The target is ferroxidase, or possibly one domain of it.

Target sequence: MPNFSEETLVNTLNEILEAELSGVVRYTHYSLMIAGPHRIPLVEFMKAQAVESLDHAQQVGEILTGFGGHPSTKIATVEETYEHGIGKILQESVDHERHAIGLYQNLLSLVEGHSVFLEEFSRNQISTEEQHQLELQKMLRDFG

Starting minibinder sequence: SKDEEEKEKLMAEIDKLMLKLVKKQNEVQAEGDSEENVKKRAQYLPYIIAAAAALIGDPSRDELKELIKESKEVLSQ

Here is the predicted structure of the unmutated complex.
Amino acid sequence: MPNFSEETLVNTLNEILEAELSGVVRYTHYSLMIAGPHRIPLVEFMKAQAVESLDHAQQVGEILTGFGGHPSTKIATVEETYEHGIGKILQESVDHERHAIGLYQNLLSLVEGHSVFLEEFSRNQISTEEQHQLELQKMLRDFG
Amino acid sequence: SKDEEEKEKLMAEIDKLMLKLVKKQNEVQAEGDSEENVKKRAQYLPYIIAAAAALIGDPSRDELKELIKESKEVLSQ
Repeated sequence: MPNFSEETLVNTLNEILEAELSGVVRYTHYSLMIAGPHRIPLVEFMKAQAVESLDHAQQVGEILTGFGGHPSTKIATVEETYEHGIGKILQESVDHERHAIGLYQNLLSLVEGHSVFLEEFSRNQISTEEQHQLELQKMLRDFG
Repeated sequence: SKDEEEKEKLMAEIDKLMLKLVKKQNEVQAEGDSEENVKKRAQYLPYIIAAAAALIGDPSRDELKELIKESKEVLSQ
């Protein structure tokens, strides 16, 4: 008998899916907005983040459908600011990553002690997103 | 070159269309989860993701032109 509701698990995973899809859009847009002397490495980082967000969305989608859930057709809000400043872009990226970490932490809290697979998945994603946040924080101090 | 300048313009247009599609998606999401609204979201989302995938990949000018055409058609509905 599971110690967590499959409905709650699917809802939690769909919230993550919606955020990861918004990350695809967000980082893709940032990769086109960045200008100035530091453009090339920042653009490469943003493109890599967009690719990774899509991969994470696919992984989350495979997990939730494995539990009989339907993938959400929603995407988390992406506010169009038309801000081209590197500092603003990096701060928005930090905020997005912090939000994503929080969602994966909720997943971990739900599944901890009940599923080795989901615990390992959750911890892996938290570790990955924390590393991204650390890199963004370094960039923010250097460029912001 | 003129080819590189055209590609940059096409990519900028796709980026603008992508954000317009997201805005439409968000508007429908705010209206609730009626069967009609779920169908509308399902119409926008594939084009949002296709636009992002094209922009982060190495798209041809023809791929960008076709995506622009399709995105405009979906937005006009």

Every structure described here, and every gain, loss or lack of change in binding, comes from computation rather than measurement.

The first candidate makes the substitution A52→I in the starting design, our initial baseline, and predicted binding is reduced. The alanine, on binder helix 2, rests against target T28, whereas isoleucine meets target V24 instead. Binder I48 gains target I75, but binder Q25, L45 and I56 lose packing against target I75, L21 and T28, respectively. The branched side chain probably takes too much room and shifts its neighbours.

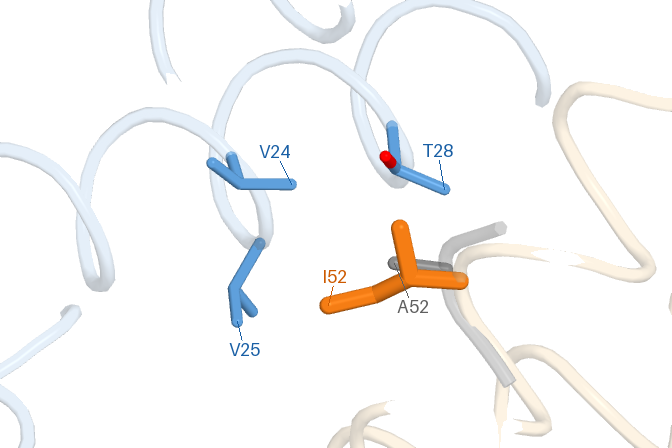
A52→I beside target V24, V25 and T28, with the old side chain gray, the new one orange and target residues blue. Only one of the repeated predictions is pictured each time, with dashes for its possible hydrogen bonds; the description keeps to bonds found in a majority of the models.

With Q25→Y/L55→F, predicted binding is greatly reduced. In the baseline, Q25 on binder helix 1 hydrogen-bonds to the backbone of target T73 and touches target I75, while L55 on helix 2 lies against target T28 and L32. The candidate cannot be placed reliably on the target, so its contacts are unknown. Either aromatic ring might be too bulky.

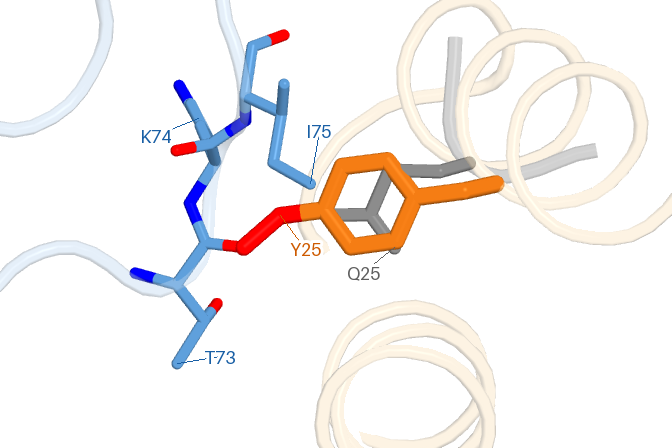
Q25→Y with target T73, K74 and I75.

Next comes A53→K/I56→T, on helix 2, and predicted binding is improved. Binder A53 has no consistent partner, but lysine reaches target L54, as binder I49 now does too. Threonine keeps the isoleucine's contact with target T28 and trades target A50 and V51 for K47. Lysine's long hydrocarbon stem can cover a leucine, and threonine may suit a partly polar site, though their contributions cannot be separated. This candidate becomes the baseline.

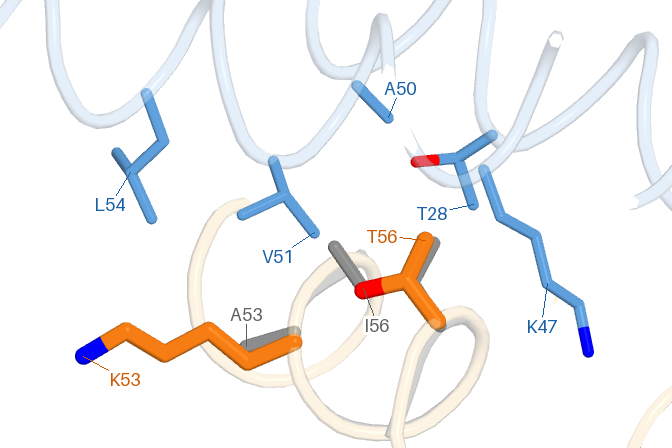
I56→T and A53→K among target T28, K47, A50, V51 and L54.

A12→L/D15→G, on helix 1, reduces predicted binding. Binder position 12 makes no lasting contact either way. Binder D15 hydrogen-bonds to target H29 and fits against both it and target L32, whereas glycine only grazes L32. Binder T56 also loses target T28. Removing the aspartate is the likelier cause, especially as glycine tends to destabilize helices.

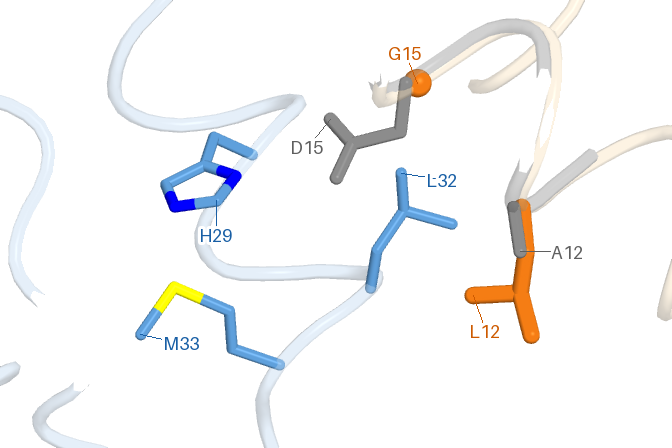
D15→G and A12→L, with target H29, L32 and M33.

Predicted binding is sharply reduced by M18→P/A42→L. Binder M18, on helix 1, spreads across target V25, T28 and H29, but proline merely brushes V25, and binder D15 loses its packing against H29. On helix 2, leucine makes fuller contact with target T73 than alanine does. Proline is the natural suspect, since it lacks the backbone NH that a helix uses for hydrogen bonding.

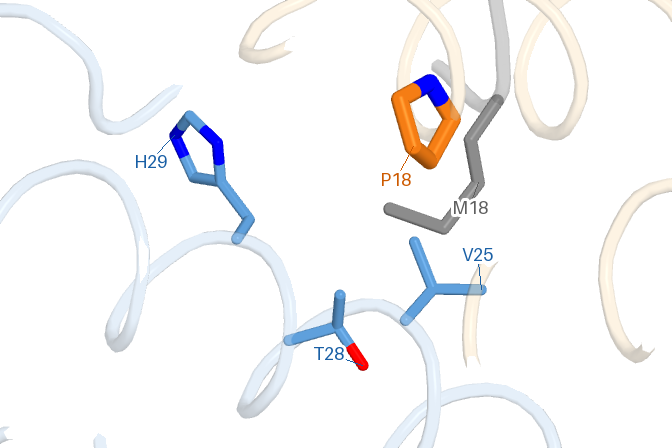
M18→P near target V25, T28 and H29.

A30→E leaves predicted binding essentially unchanged. Neither residue at this helix 1 position engages the target consistently, so the added charge has no evident partner. The baseline keeps its alanine.

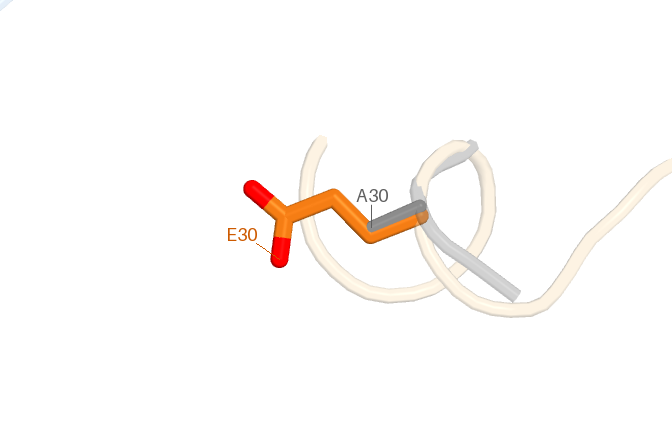
A30→E, with no target residue near enough to draw.

For M18→Y, predicted binding is greatly reduced. Tyrosine hydrogen-bonds to the backbone of target V25 and contacts target T28 and L32, but gives up methionine's contact with target H29. Binder D15 and L19 lose H29 as well, including the aspartate's hydrogen bond. Flexible methionine apparently fits where a rigid ring does not, and a new hydrogen bond need not repay the disruption around it.

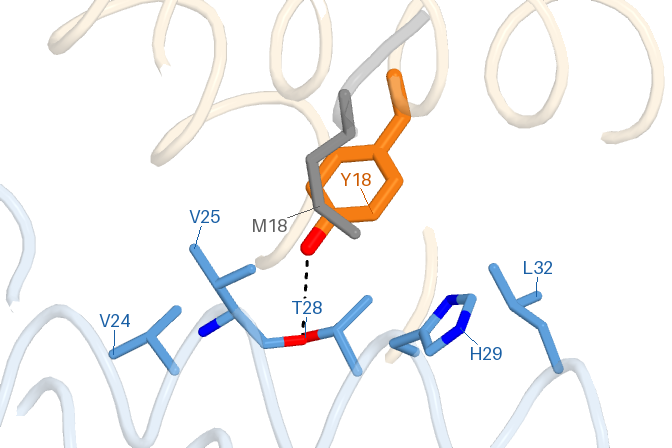
M18→Y among target V24, V25, T28, H29 and L32.

The candidate M11→E has about the same predicted binding as the baseline. Both side chains only skim target L32 from helix 1, which suggests that this position is too peripheral for its chemistry to matter much. The substitution is not kept.

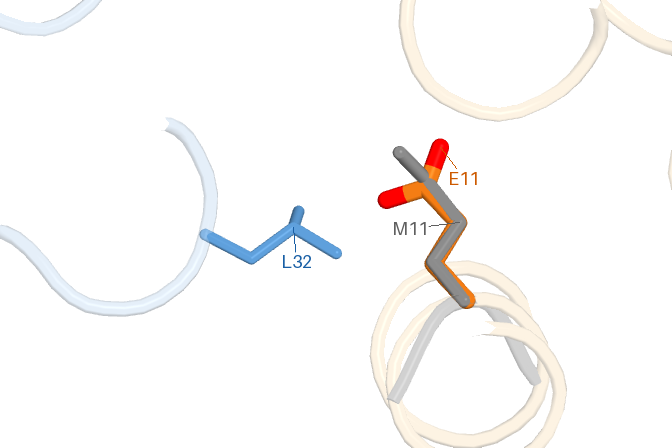
M11→E next to target L32.

Under D15→E/R41→E, predicted binding is reduced by a wide margin. Binder E15 retains the hydrogen bond to target H29 but no longer nestles against it. On helix 2, E41 hydrogen-bonds to target T73, as arginine does, and replaces packing against target K74 with a salt bridge. Meanwhile, binder M18 loses target V25, and binder N26 loses its hydrogen bond to the target I75 backbone. The attractive charge pair seems unable to offset a poorer fit along helix 1.

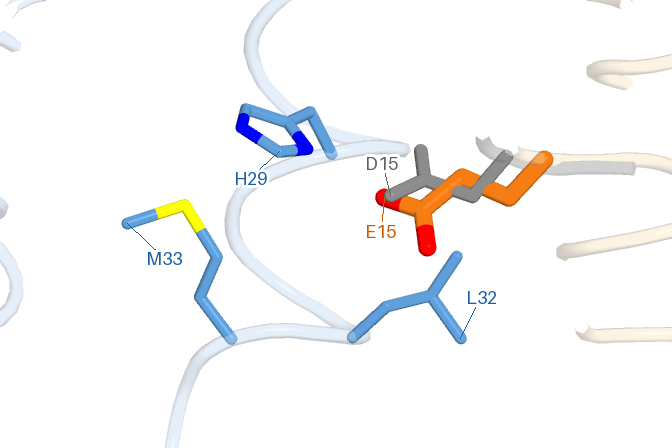
D15→E with target H29, L32 and M33.

Q25→N improves predicted binding. Binder Q25 hydrogen-bonds to the backbone of target T73, and asparagine, one methylene shorter, bonds to the backbone of both T73 and I75. Backbone groups in loops are often free to accept or donate hydrogen bonds, and the shorter amide appears better placed to use them. Binder R41 also settles against target T73, although it comes near the like charge of target K74. The baseline now includes N25.

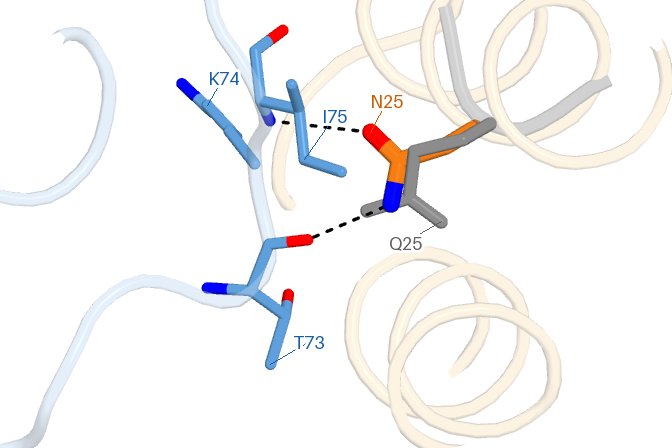
Q25→N beside target T73, K74 and I75.

When A42→L is tried alone, predicted binding is unchanged for practical purposes, and the baseline stays. Leucine strengthens alanine's faint contact with target T73, but binder N25 loses its bond to the target I75 backbone, so the effects may cancel. This tolerance supports proline as the main problem in M18→P/A42→L.

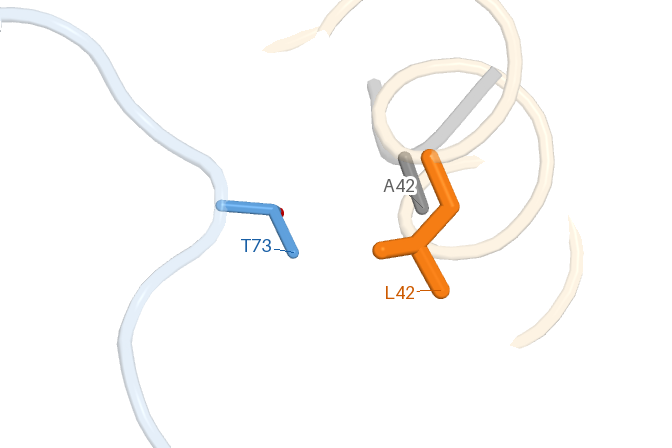
A42→L next to target T73.

The pair D15→E/A42→S gives reduced predicted binding. Serine, like alanine, hardly reaches target T73. Glutamate again keeps the hydrogen bond to target H29 without the close packing, and binder M18, L19 and V22 lose target V25, H29 and I75, respectively. The recurring pattern suggests that glutamate's extra length unsettles helix 1, although it is never tested alone.

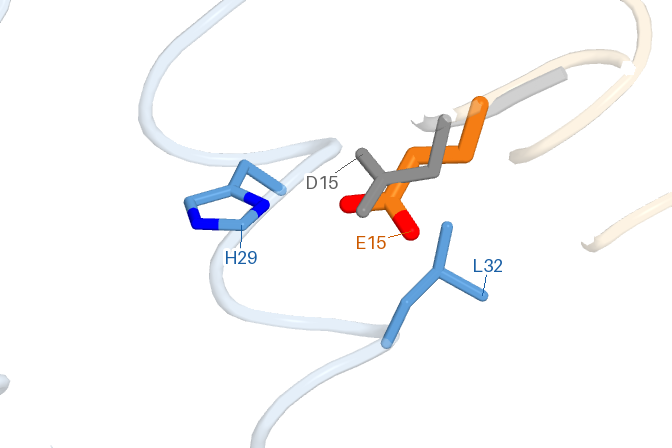
D15→E with target H29 and L32.

With T56→Q, predicted binding is effectively unchanged. Threonine lies against target T28 and K47, while glutamine hydrogen-bonds to T28 and reaches target A50 and V51. Binder L45 and I48 lose target I75, which binder N25 now touches. Either polar side chain seems acceptable here, and the baseline retains threonine.

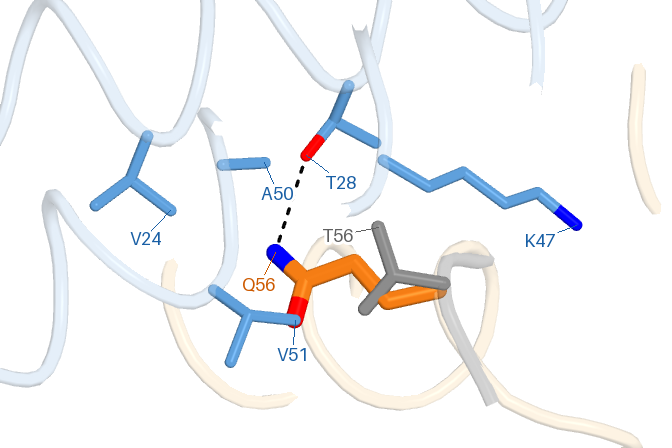
T56→Q among target V24, T28, K47, A50 and V51.

D15→T/I48→M leaves predicted binding much reduced. Threonine keeps aspartate's contact with target L32 but loses target H29 entirely. On helix 2, methionine touches target I75 just as isoleucine does, though binder L45 loses that contact. The missing histidine interaction is a plausible cause, but the methionine may contribute.

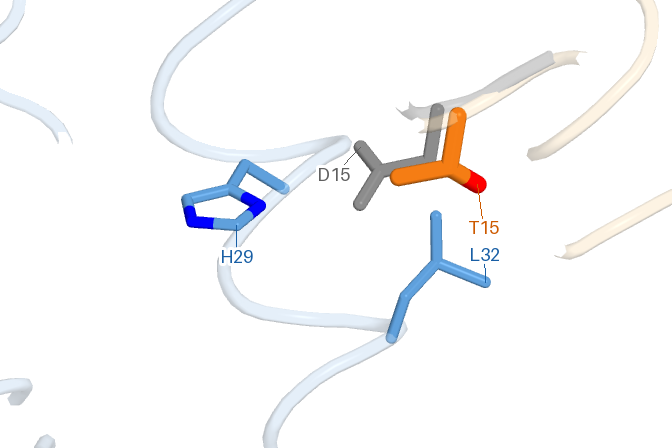
D15→T near target H29 and L32.

After R41→Y/L45→Y, predicted binding is about unchanged. Binder Y41 stays against target T73 and K74, shedding both arginine's hydrogen bond to T73 and its charge repulsion with K74. Binder Y45 keeps leucine's contacts with target L21 and I75 and adds T73, while binder I49 loses target L54. This stretch of helix 2 appears to have room for rings, but neither is carried forward.

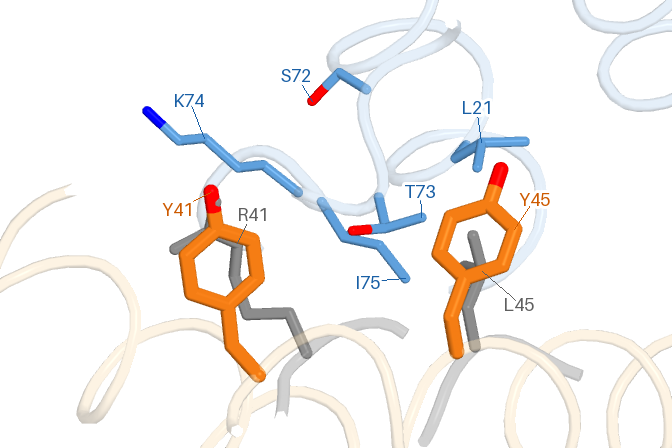
L45→Y and R41→Y with target L21, S72, T73, K74 and I75.

Shortening another helix 1 amide, Q29→N, leaves predicted binding more or less unchanged. Asparagine still touches target K74 but lacks glutamine's hydrogen bond to the target I75 backbone. Binder N25 gains packing against both residues, perhaps compensating. The baseline keeps glutamine.

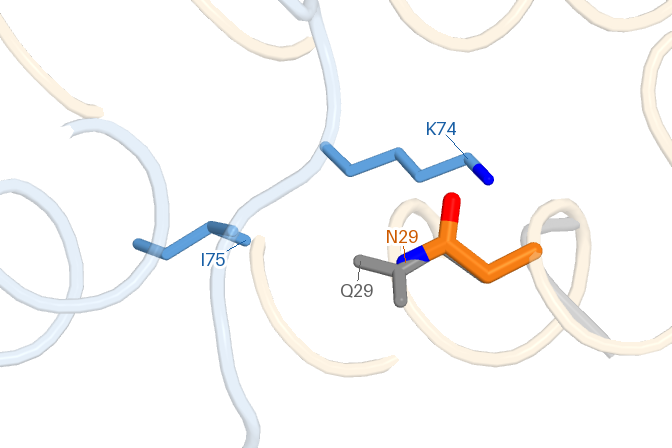
Q29→N beside target K74 and I75.

Predicted binding is reduced with L19→V/L55→M. Valine on helix 1 still meets target H29, and methionine on helix 2 still meets target T28 and L32, so the local contacts do not explain the result. Farther away, binder V22 loses target I75 and binder N25 loses its bond to that residue's backbone, hinting that conservative substitutions can shift the fit at a distance.

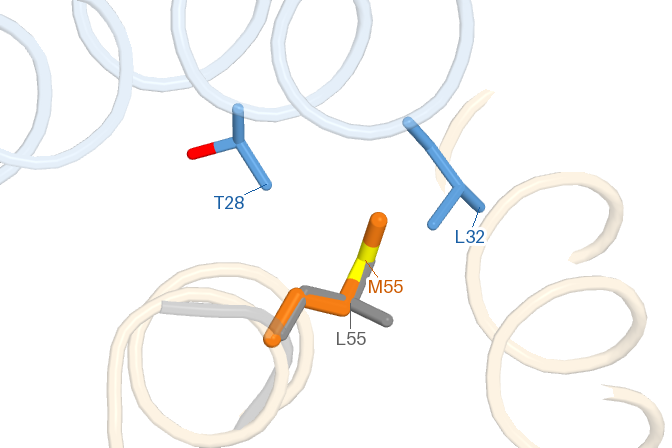
L55→M with target T28 and L32.

For D15→R/N25→Q, predicted binding is strongly reduced. Arginine touches target L32 but abandons aspartate's partner, target H29. Glutamine bonds to the backbone of target T73 but, unlike asparagine, not I75. Binder V22 and N26 also lose I75, and binder M18 loses target V25. Since glutamine is the less favored residue in the earlier direct comparison, both substitutions probably contribute.

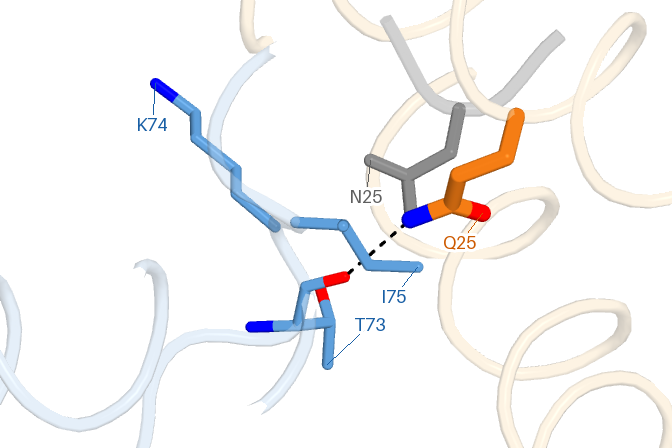
N25→Q beside target T73, K74 and I75.

The best design overall carries Q25→N/A53→K/I56→T. Its predicted binding is greatly improved over the start, and its interface is modelled with confidence.

Final sequence: SKDEEEKEKLMAEIDKLMLKLVKKNNEVQAEGDSEENVKKRAQYLPYIIAAAKALTGDPSRDELKELIKESKEVLSQ

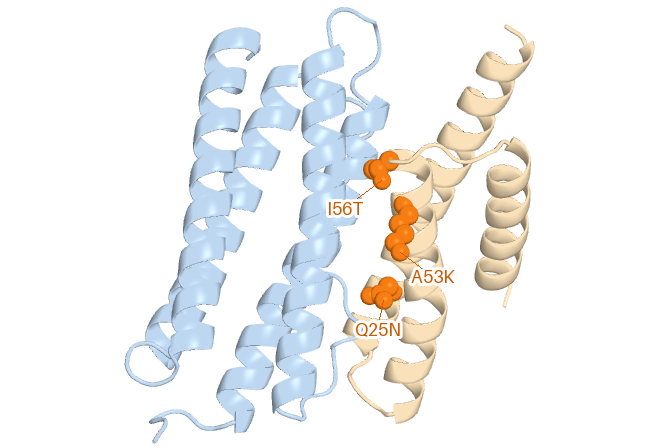
The final complex, with the target pale blue, the binder pale orange and side chains that differ from the start shown as orange spheres.

The predictions favor a binder that grips both the target's helical surface and its T73–I75 loop. At target H29, they favor a short hydrogen-bonding side chain, binder D15, flanked by flexible M18 and hydrophobic L19. Every candidate that replaces D15 fares worse, although each also carries another substitution. Along the loop, they favor amides that bond to the backbone, especially asparagine at binder position 25, supported by N26 and Q29. Binder D33 pairs with target K74, and binder V22, L45 and I48 provide nonpolar cover for target I75.

Around target T28, the favored arrangement has a small residue at binder position 52, leucine at 55 and a polar residue at 56, with binder I49 and K53 covering target L54. Binder positions 11, 30 and 42, and 41 and 45 together, tolerate change without a predicted gain. The models argue against bulk at 52, proline or tyrosine at 18, aromatic rings at 25 and 55 together, and any new contact that comes at the expense of target H29 or the loop backbone.